How does a nanobody grip a surface that is both oily and charged? The site on this target, a DUF1905 domain-containing protein from Aestuariimicrobium, mixes aromatic rings with arginine and lysine side chains across strands and loops. A binder has to cover the rings without stranding the polar groups beside them.

Target sequence: MDLQFTAEVIEWRGPAPFYYAVVPNDEADLIAEVAQSIIYWGCVPTMATIGHHTYRTAMFPKLGTYRVPIRKNVREDLGIGVGDRIEVSLFLDV

Starting nanobody: DVQLQASGGGSVQAGGSLRLSCVASQNISDDWIMGWYRQVPGSQRERVALIIDEFVDYAGSVEGRFTISRDNAKNSIYLQMNNLKPEDSAVYYCRAFLSRDYWGQGTQVTVSS

Co-folded model of the target and the binder:
């Protein structure tokens, strides 16, 4: 399954900042329906594409939706900051 | 095929600490989803902690008390468990996923009052 959407970028604070793209509610509902065949992990494995970067990662269910990790090298290369709205493509092998 | 060897379980009093280790039989990389699950007899396994690349996620019941870490040079992940409670008593399993699912045999953690 392929999804494409615009997502808000948020930060989770820890020893180093972790950046996430927040999946919109409609796309989150679609993911929840198809991911049941591949989930009992507490996360949903995915291939994420942001700009020209494609990488394997996992979506984390939080607050009724999912958070997609944005790798440090991706956010630094593309100049992504907290509060930005970015285009995200996901591939789920379902 | 990947084999996972979990160790570091044992008995401890409430408030104590334990450190679990899981060693993979081949090289792991940042693309692997690695984690710890636990199971009490008669219940389903529950997720405790996950790590992929630099990103970590915890079950709410252990956040602030448990820390997952990865050492790719040693093909290992760890779970530092602090301020242990009797409800943390379970068999702890390590898990690895890339394209296939791999499980360790588990290590028992027992926390007494």

All structures and binding outcomes here come from computation, not experiment. Numbering is sequential along each chain rather than by an antibody scheme. Each trial makes substitutions in the incumbent, the best nanobody so far, and is compared with it.

What does p.Leu98Glu do in CDR3? Leu98 rests against target Arg56 and hydrogen-bonds to it through its own backbone.

Result: The substitution is favored by the calculation and is kept. Glu98 retains the backbone bond, while binder Ile33 newly reaches target Cys43 and Ala58. An acid plausibly suits the nearby positive charge, although no salt bridge appears yet.

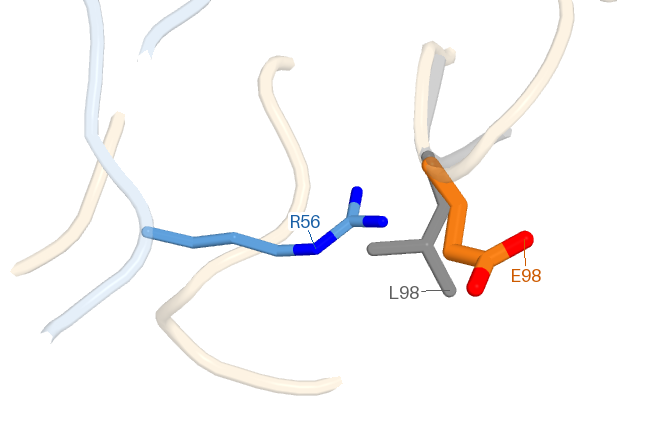
The site of p.Leu98Glu beside target Arg56, with the old side chain gray, the new one orange and target residues blue. Each close-up shows one of several predicted models, with close polar atoms joined by dashes; the text goes by what most predictions agree on, which may be fewer bonds.

How does p.Val56Phe + p.Phe97Ile fare? Val56 in CDR2 touches target Phe18, and Phe97 in CDR3 touches target Pro45.

Result: The pair is inferior by the score and is dropped. Phe56 still meets target Phe18, while Ile97 trades the proline for a backbone hydrogen bond to target Arg56. Lost packing at binder Ile33 and Ile52 may contribute, but neither substitution is isolated.

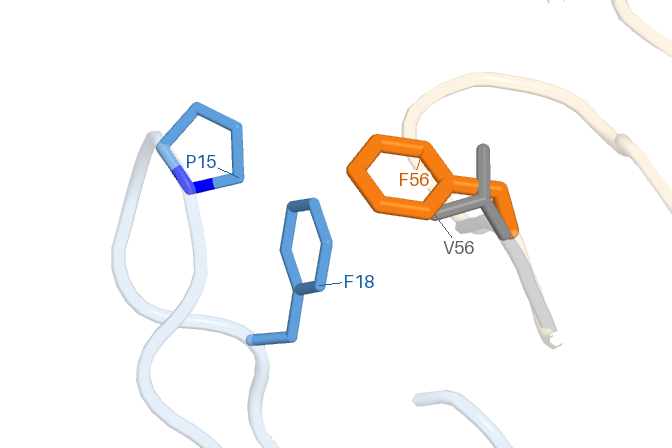
The site of p.Val56Phe with target Pro15 and Phe18.

What happens with p.Ile33Pro? This CDR1 isoleucine lies against target Cys43, Pro45 and Ala58.

Result: Proline is predicted to be very harmful, and no reliable binding arrangement emerges. It shortens the hydrophobic reach and constrains the backbone, either of which could unsettle the loop. Ile33 stays.

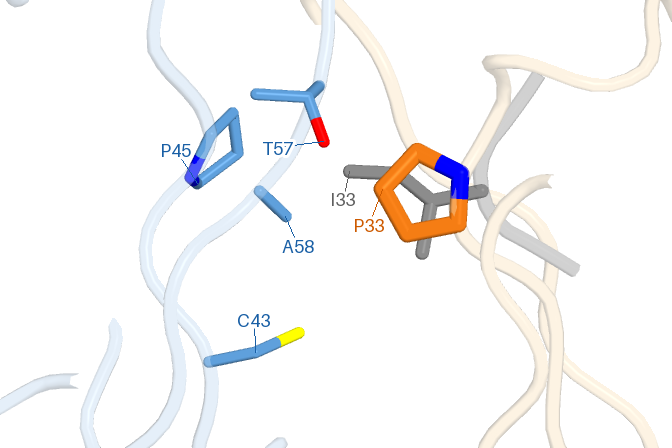
The site of p.Ile33Pro with target Cys43, Pro45, Thr57 and Ala58.

And p.Met34Val + p.Val56Pro + p.Arg95Lys + p.Phe97Gly? Met34 in CDR1 has no consistent partner, while Val56, Arg95 and Phe97 touch target Phe18, Trp41 and Pro45, respectively.

Result: The set is computed to be favorable and becomes the incumbent. Pro56 and Lys95 keep their predecessors' partners, and Val34 and Gly97 only graze the target. Binder Ile33 shifts onto target Tyr40 and Trp41, and framework Arg47 bonds to the Trp41 backbone. A closer fit around this aromatic loop may explain the gain, which belongs to the whole set.

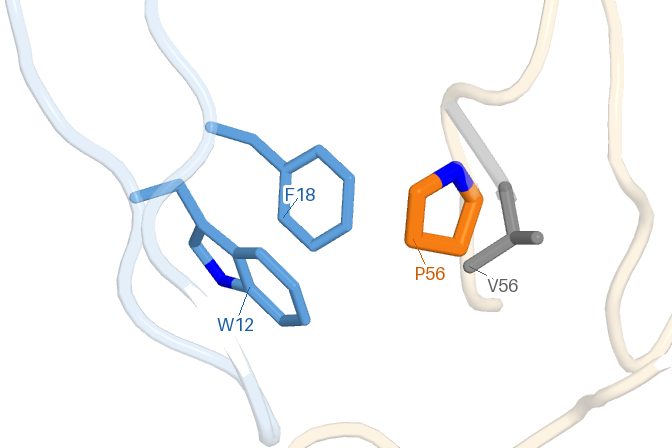
The site of p.Val56Pro with target Trp12 and Phe18.

What comes of p.Leu50Ser + p.Ser99Tyr? Leu50 in CDR2 sits against target Trp41 and Phe60, whereas Ser99 in CDR3 has no regular contact.

Result: The calculation strongly disfavors the pair, which yields no trustworthy pose and is discarded. A small hydroxyl probably cannot replace leucine against aromatic rings, though the new tyrosine could also be responsible.

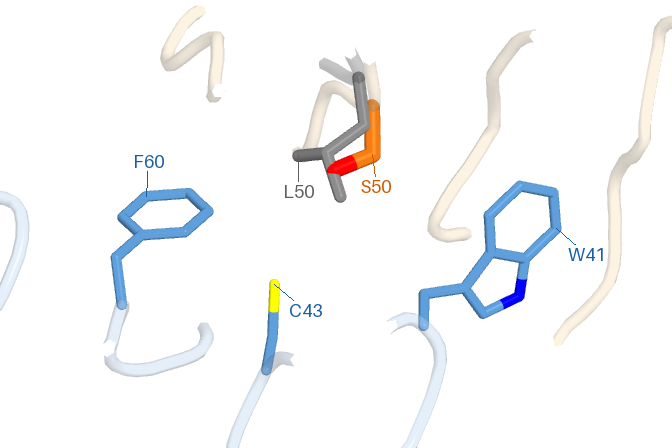
The site of p.Leu50Ser with target Trp41, Cys43 and Phe60.

What is the effect of p.Asp53Ser? In CDR2, Asp53 forms a salt bridge with target Arg71, and touches and hydrogen-bonds to target Thr57.

Result: By the score, serine is far inferior, so Asp53 remains. Ser53 merely brushes target Arg71. The position appears to need a negative charge, not just a polar group.

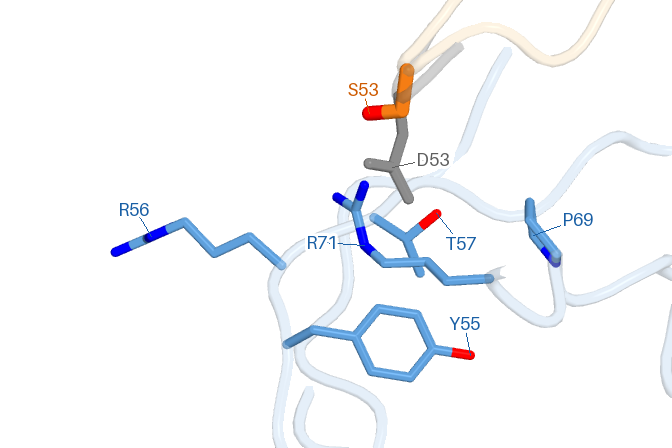
The site of p.Asp53Ser with target Thr57, Arg71 and their neighbors.

Does p.Ile28Leu + p.Asp31Leu matter? In the incumbent, neither CDR1 residue makes lasting contact with the target.

Result: The pair is predicted to be helpful and is carried forward. Neither leucine engages the target, but binder Trp32 now lies against target Tyr40, Arg56 and Thr57, while binder Asp53 lets go of Thr57. The effect seems indirect, perhaps through a change in loop shape.

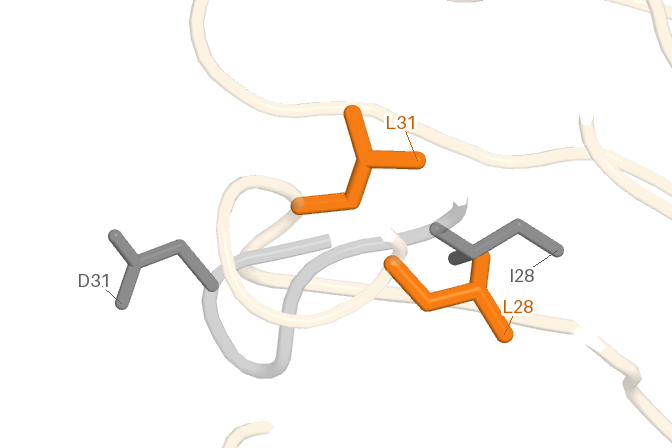
The sites of p.Ile28Leu + p.Asp31Leu, with no target residue close enough to draw.

Where does p.Trp32Tyr + p.Ile52Val lead? Trp32 covers target Tyr40, Arg56, Thr57 and Ala58, and Ile52 in CDR2 meets target Cys43, Ala58 and Phe60.

Result: This design is superior by the score and takes over as incumbent. Tyr32 holds target Tyr40 and Arg56 and adds a hydrogen bond to the Thr57 backbone, while Val52 retains target Ala58 and Phe60. Binder Leu50 picks up target Cys43, and binder Asp53 regains target Thr57. The smaller side chains may jointly let the surfaces settle together.

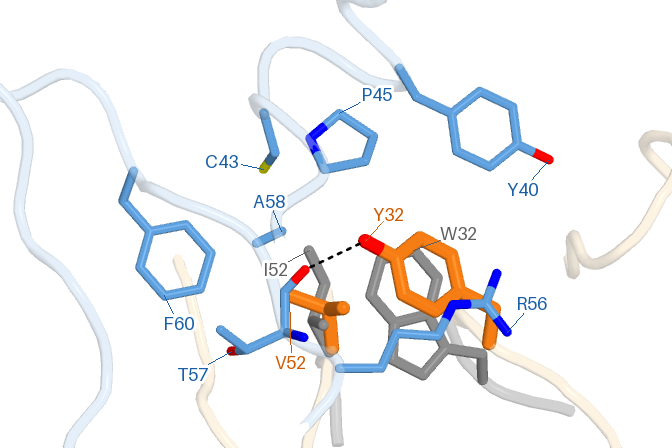
The sites of p.Trp32Tyr + p.Ile52Val with target Tyr40, Arg56, Thr57, Ala58, Phe60 and their neighbors.

What about p.Tyr32Ala? Tyr32 contacts target Tyr40 and Arg56 and bonds to the backbone of target Thr57.

Result: Alanine is computed to be highly unfavorable and is rejected. It finds no stable partner, and the salt bridge that binder Glu98 has by now formed with target Arg56 disappears. The ring probably supports neighboring interactions as well as its own.

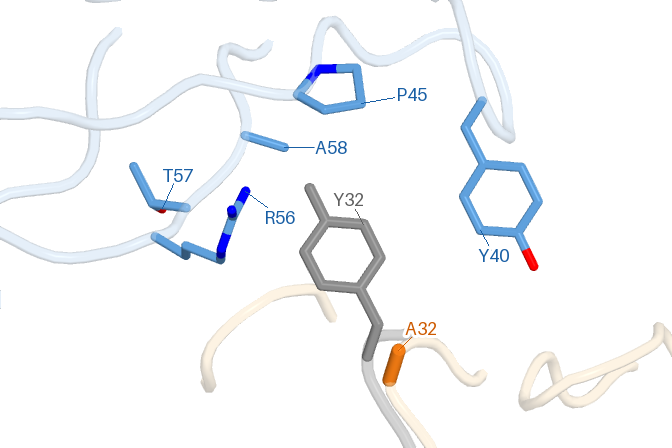
The site of p.Tyr32Ala with target Tyr40, Arg56, Thr57 and their neighbors.

How does the interface respond to p.Asp101Trp? Asp101 in CDR3 hydrogen-bonds to target Tyr40 and Trp41 and leans on the tyrosine.

Result: Tryptophan is heavily disfavored by the calculation, so Asp101 stays. Trp101 only skims target Trp41, and binder Tyr32 loses target Tyr40. These rings seem better served here by a compact hydrogen-bond acceptor than by another ring.

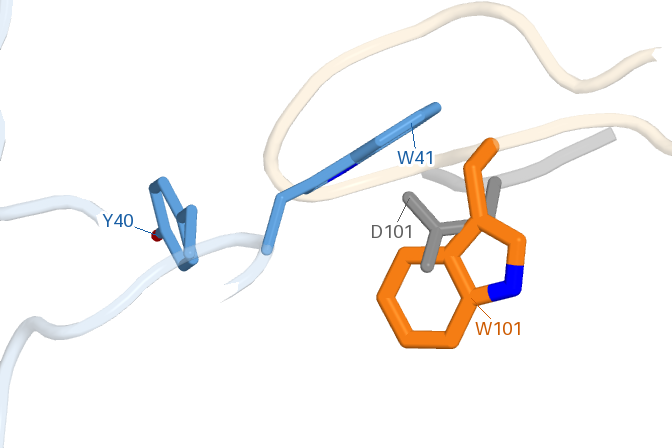
The site of p.Asp101Trp with target Tyr40 and Trp41.

What follows from p.Glu98Ile? Glu98 is paired with target Arg56 in a salt bridge.

Result: The prediction is that isoleucine does considerable harm, and it is not kept. Ile98 makes only glancing contact with target Tyr40 and Arg56. Together with glutamate's earlier advantage over leucine, this suggests that charge matters more here than hydrophobic bulk.

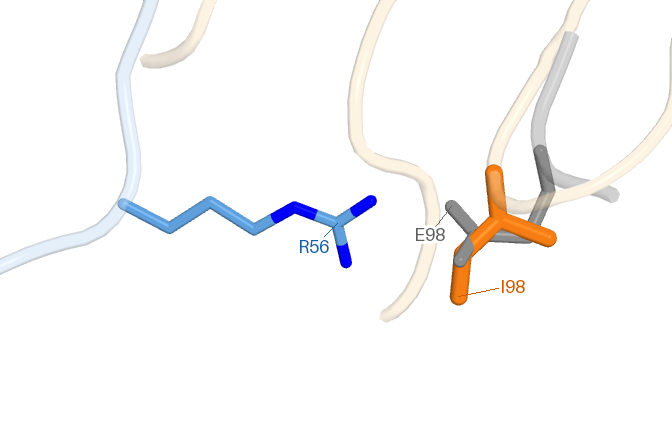
The site of p.Glu98Ile with target Arg56.

What does p.Ile33Arg + p.Lys95Phe change? Both existing residues lie against target Trp41, and Ile33 also reaches target Tyr40.

Result: The pair scores as far inferior and is set aside. Arg33 just grazes target Trp41 and Cys43, Phe95 has no persistent partner, and binder Arg47 and Leu50 lose their hold on Trp41. Either substitution could be disturbing the fit around that ring.

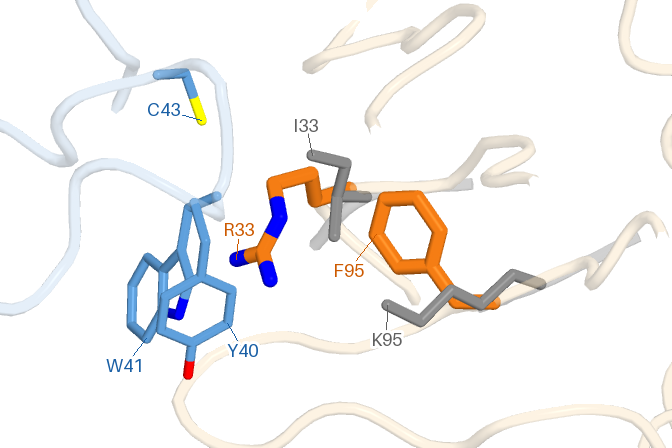
The sites of p.Ile33Arg + p.Lys95Phe with target Tyr40, Trp41 and Cys43.

How does p.Asp53Leu + p.Tyr58Met + p.Lys95His + p.Asp101Asn compare? Asp53 engages target Thr57 and Arg71, Tyr58 in CDR2 touches target Trp12, Lys95 touches target Trp41, and Asp101 bonds to target Tyr40 and Trp41.

Result: The combination is computed to be very unfavorable, leaving the incumbent in place. Leu53 meets target Tyr55 and Arg71 without a salt bridge, and Met58 loses contact. His95 hydrogen-bonds to target Tyr40, which Asn101 hardly reaches. Removing both acids is a likely cost, though the effects cannot be separated.

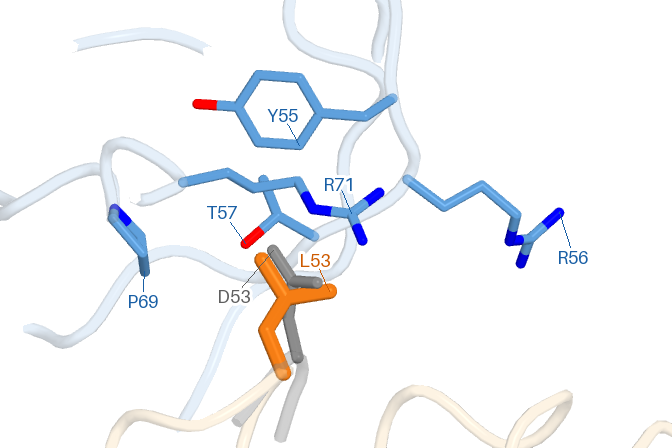
The site of p.Asp53Leu with target Tyr55, Thr57, Arg71 and their neighbors.

What results from p.Val34Ala + p.Gly35Ala + p.Asp53Tyr + p.Phe55Arg? Val34 and Gly35 in CDR1 skim target Trp41, and Asp53 engages target Thr57 and Arg71. Phe55 in CDR2 nestles among target Phe18, Tyr20, Phe60, Pro69, Ile70 and Arg71.

Result: The calculation sharply disfavors this set, and it is dropped. Ala34 still skims target Trp41, Ala35 rests on it, and Tyr53 meets target Arg56 and Thr57. Arg55 keeps target Phe18 and Pro69 and bonds to the Tyr19 and Ile70 backbones. These contacts probably cannot repay the lost salt bridge and aromatic packing.

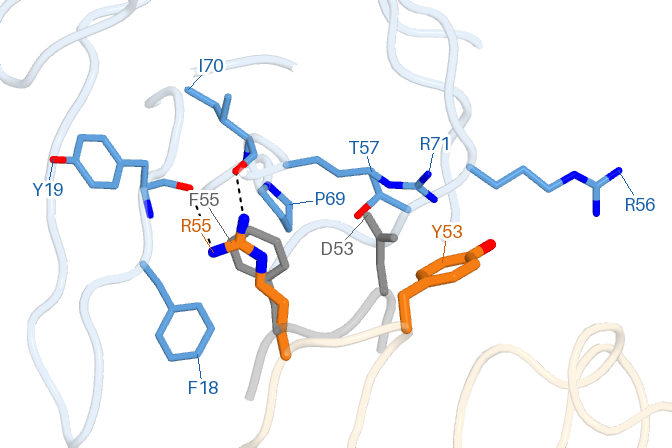
The sites of p.Asp53Tyr + p.Phe55Arg with target Phe18, Arg56, Thr57, Pro69, Arg71 and their neighbors.

And p.Tyr32Gly + p.Ile33Leu + p.Tyr58His + p.Glu98Lys? Tyr32 engages target Tyr40, Arg56 and Thr57, and Ile33 touches target Tyr40 and Trp41. Tyr58 meets target Trp12, and Glu98 pairs with target Arg56.

Result: Predicted to be very harmful, the set is rejected. Leu33 and His58 preserve the old partners, but Gly32 loses contact and Lys98 only brushes target Tyr40. The missing ring and reversed charge are the likeliest causes, given the single substitutions at those positions.

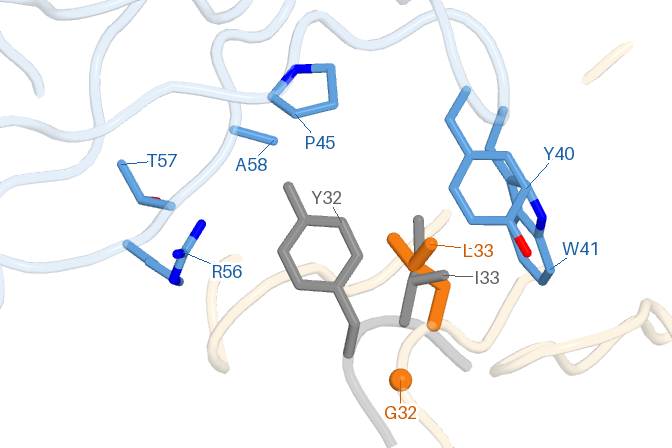
The sites of p.Tyr32Gly + p.Ile33Leu with target Tyr40, Trp41, Arg56, Thr57 and their neighbors.

What happens under p.Ile33Asn + p.Arg100Tyr? Ile33 lies against target Tyr40 and Trp41, while Arg100 in CDR3 grazes that tyrosine.

Result: This variant is much inferior by the score and is not adopted. Asn33 retains only target Trp41, Tyr100 remains marginal, and binder Tyr32 loses target Tyr40 and its bond to Thr57. A polar amide may suit this aromatic patch poorly, although it is not tested alone.

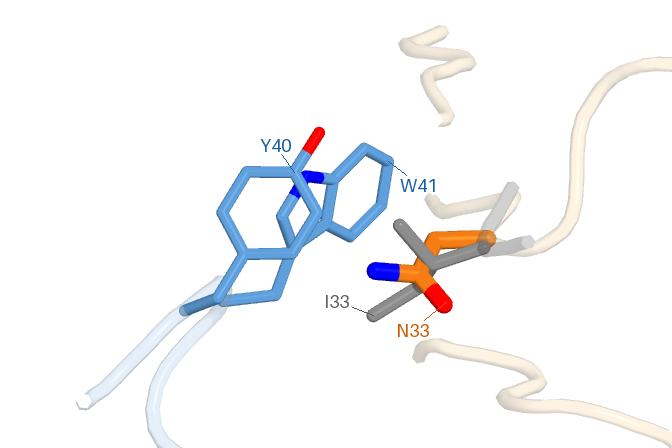
The site of p.Ile33Asn with target Tyr40 and Trp41.

How does p.Tyr32Trp + p.Pro56Thr turn out? Tyr32 touches target Tyr40 and Arg56 and bonds to the Thr57 backbone, and Pro56 touches target Phe18.

Result: The pair is computed to be strongly unfavorable, and the incumbent stands. Trp32 spreads onto target Pro45 and Ala58 but lacks the backbone bond, and binder Asp53 loses target Thr57. Thr56 still meets target Phe18. Tryptophan served in earlier incumbents, so the cost may involve its changed surroundings or the loss of proline's rigidity.

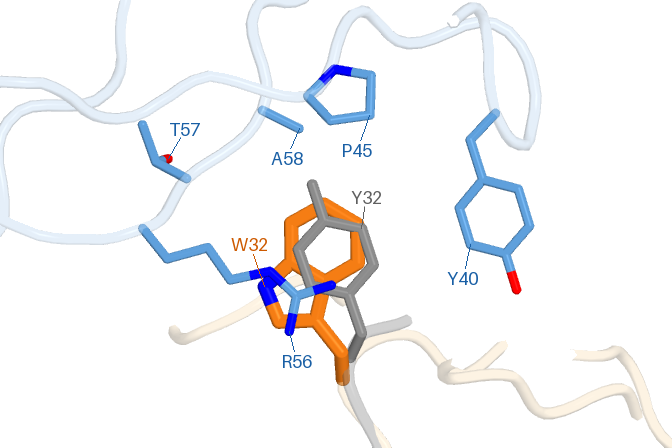
The site of p.Tyr32Trp with target Tyr40, Pro45, Arg56, Thr57 and Ala58.

The best design overall is the incumbent established by p.Trp32Tyr + p.Ile52Val. It is far superior to the start by the score, and its interface is predicted with confidence.

Final nanobody: DVQLQASGGGSVQAGGSLRLSCVASQNLSDLYIVGWYRQVPGSQRERVALIVDEFPDYAGSVEGRFTISRDNAKNSIYLQMNNLKPEDSAVYYCKAGESRDYWGQGTQVTVSS

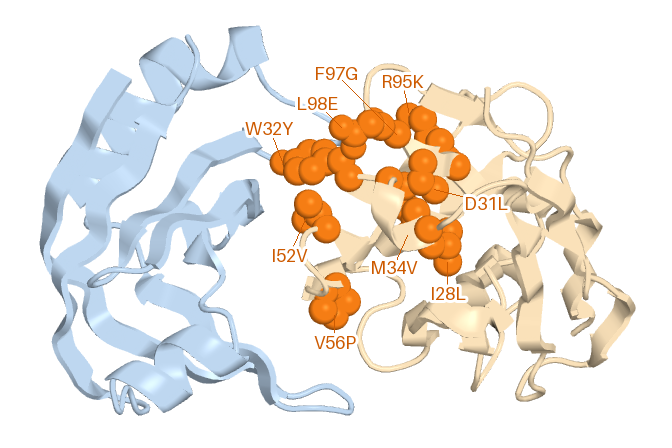
The whole final complex, with the target pale blue, the binder pale orange and side chains that differ from the start as orange spheres.

So what does this target want? The predictions favor acids facing its arginines, with binder Asp53 at target Arg71 and binder Glu98 at target Arg56. They also favor binder Asp101 for hydrogen bonds to target Tyr40 and Trp41, and tyrosine at binder position 32, offering both a ring and a bond to the target Thr57 backbone. Single substitutions support each of these choices.

Around them, the predictions favor hydrophobic cover: binder Ile33, Leu50 and Val52 across target Tyr40, Trp41, Cys43, Ala58 and Phe60, and binder Phe55 among target Phe18, Tyr20 and Pro69. Binder Lys95 rests on target Trp41, Pro56 on target Phe18 and Tyr58 on target Trp12, but this evidence comes mostly from combined substitutions. Binder Asp57 pairs with target Lys62 and goes untested.

The changes to avoid, by these predictions, are removing the acids at binder positions 53, 98 and 101, stripping the ring from 32, and placing proline at 33. Polar or charged side chains at 33, 50 and 55 also look risky, though less certainly.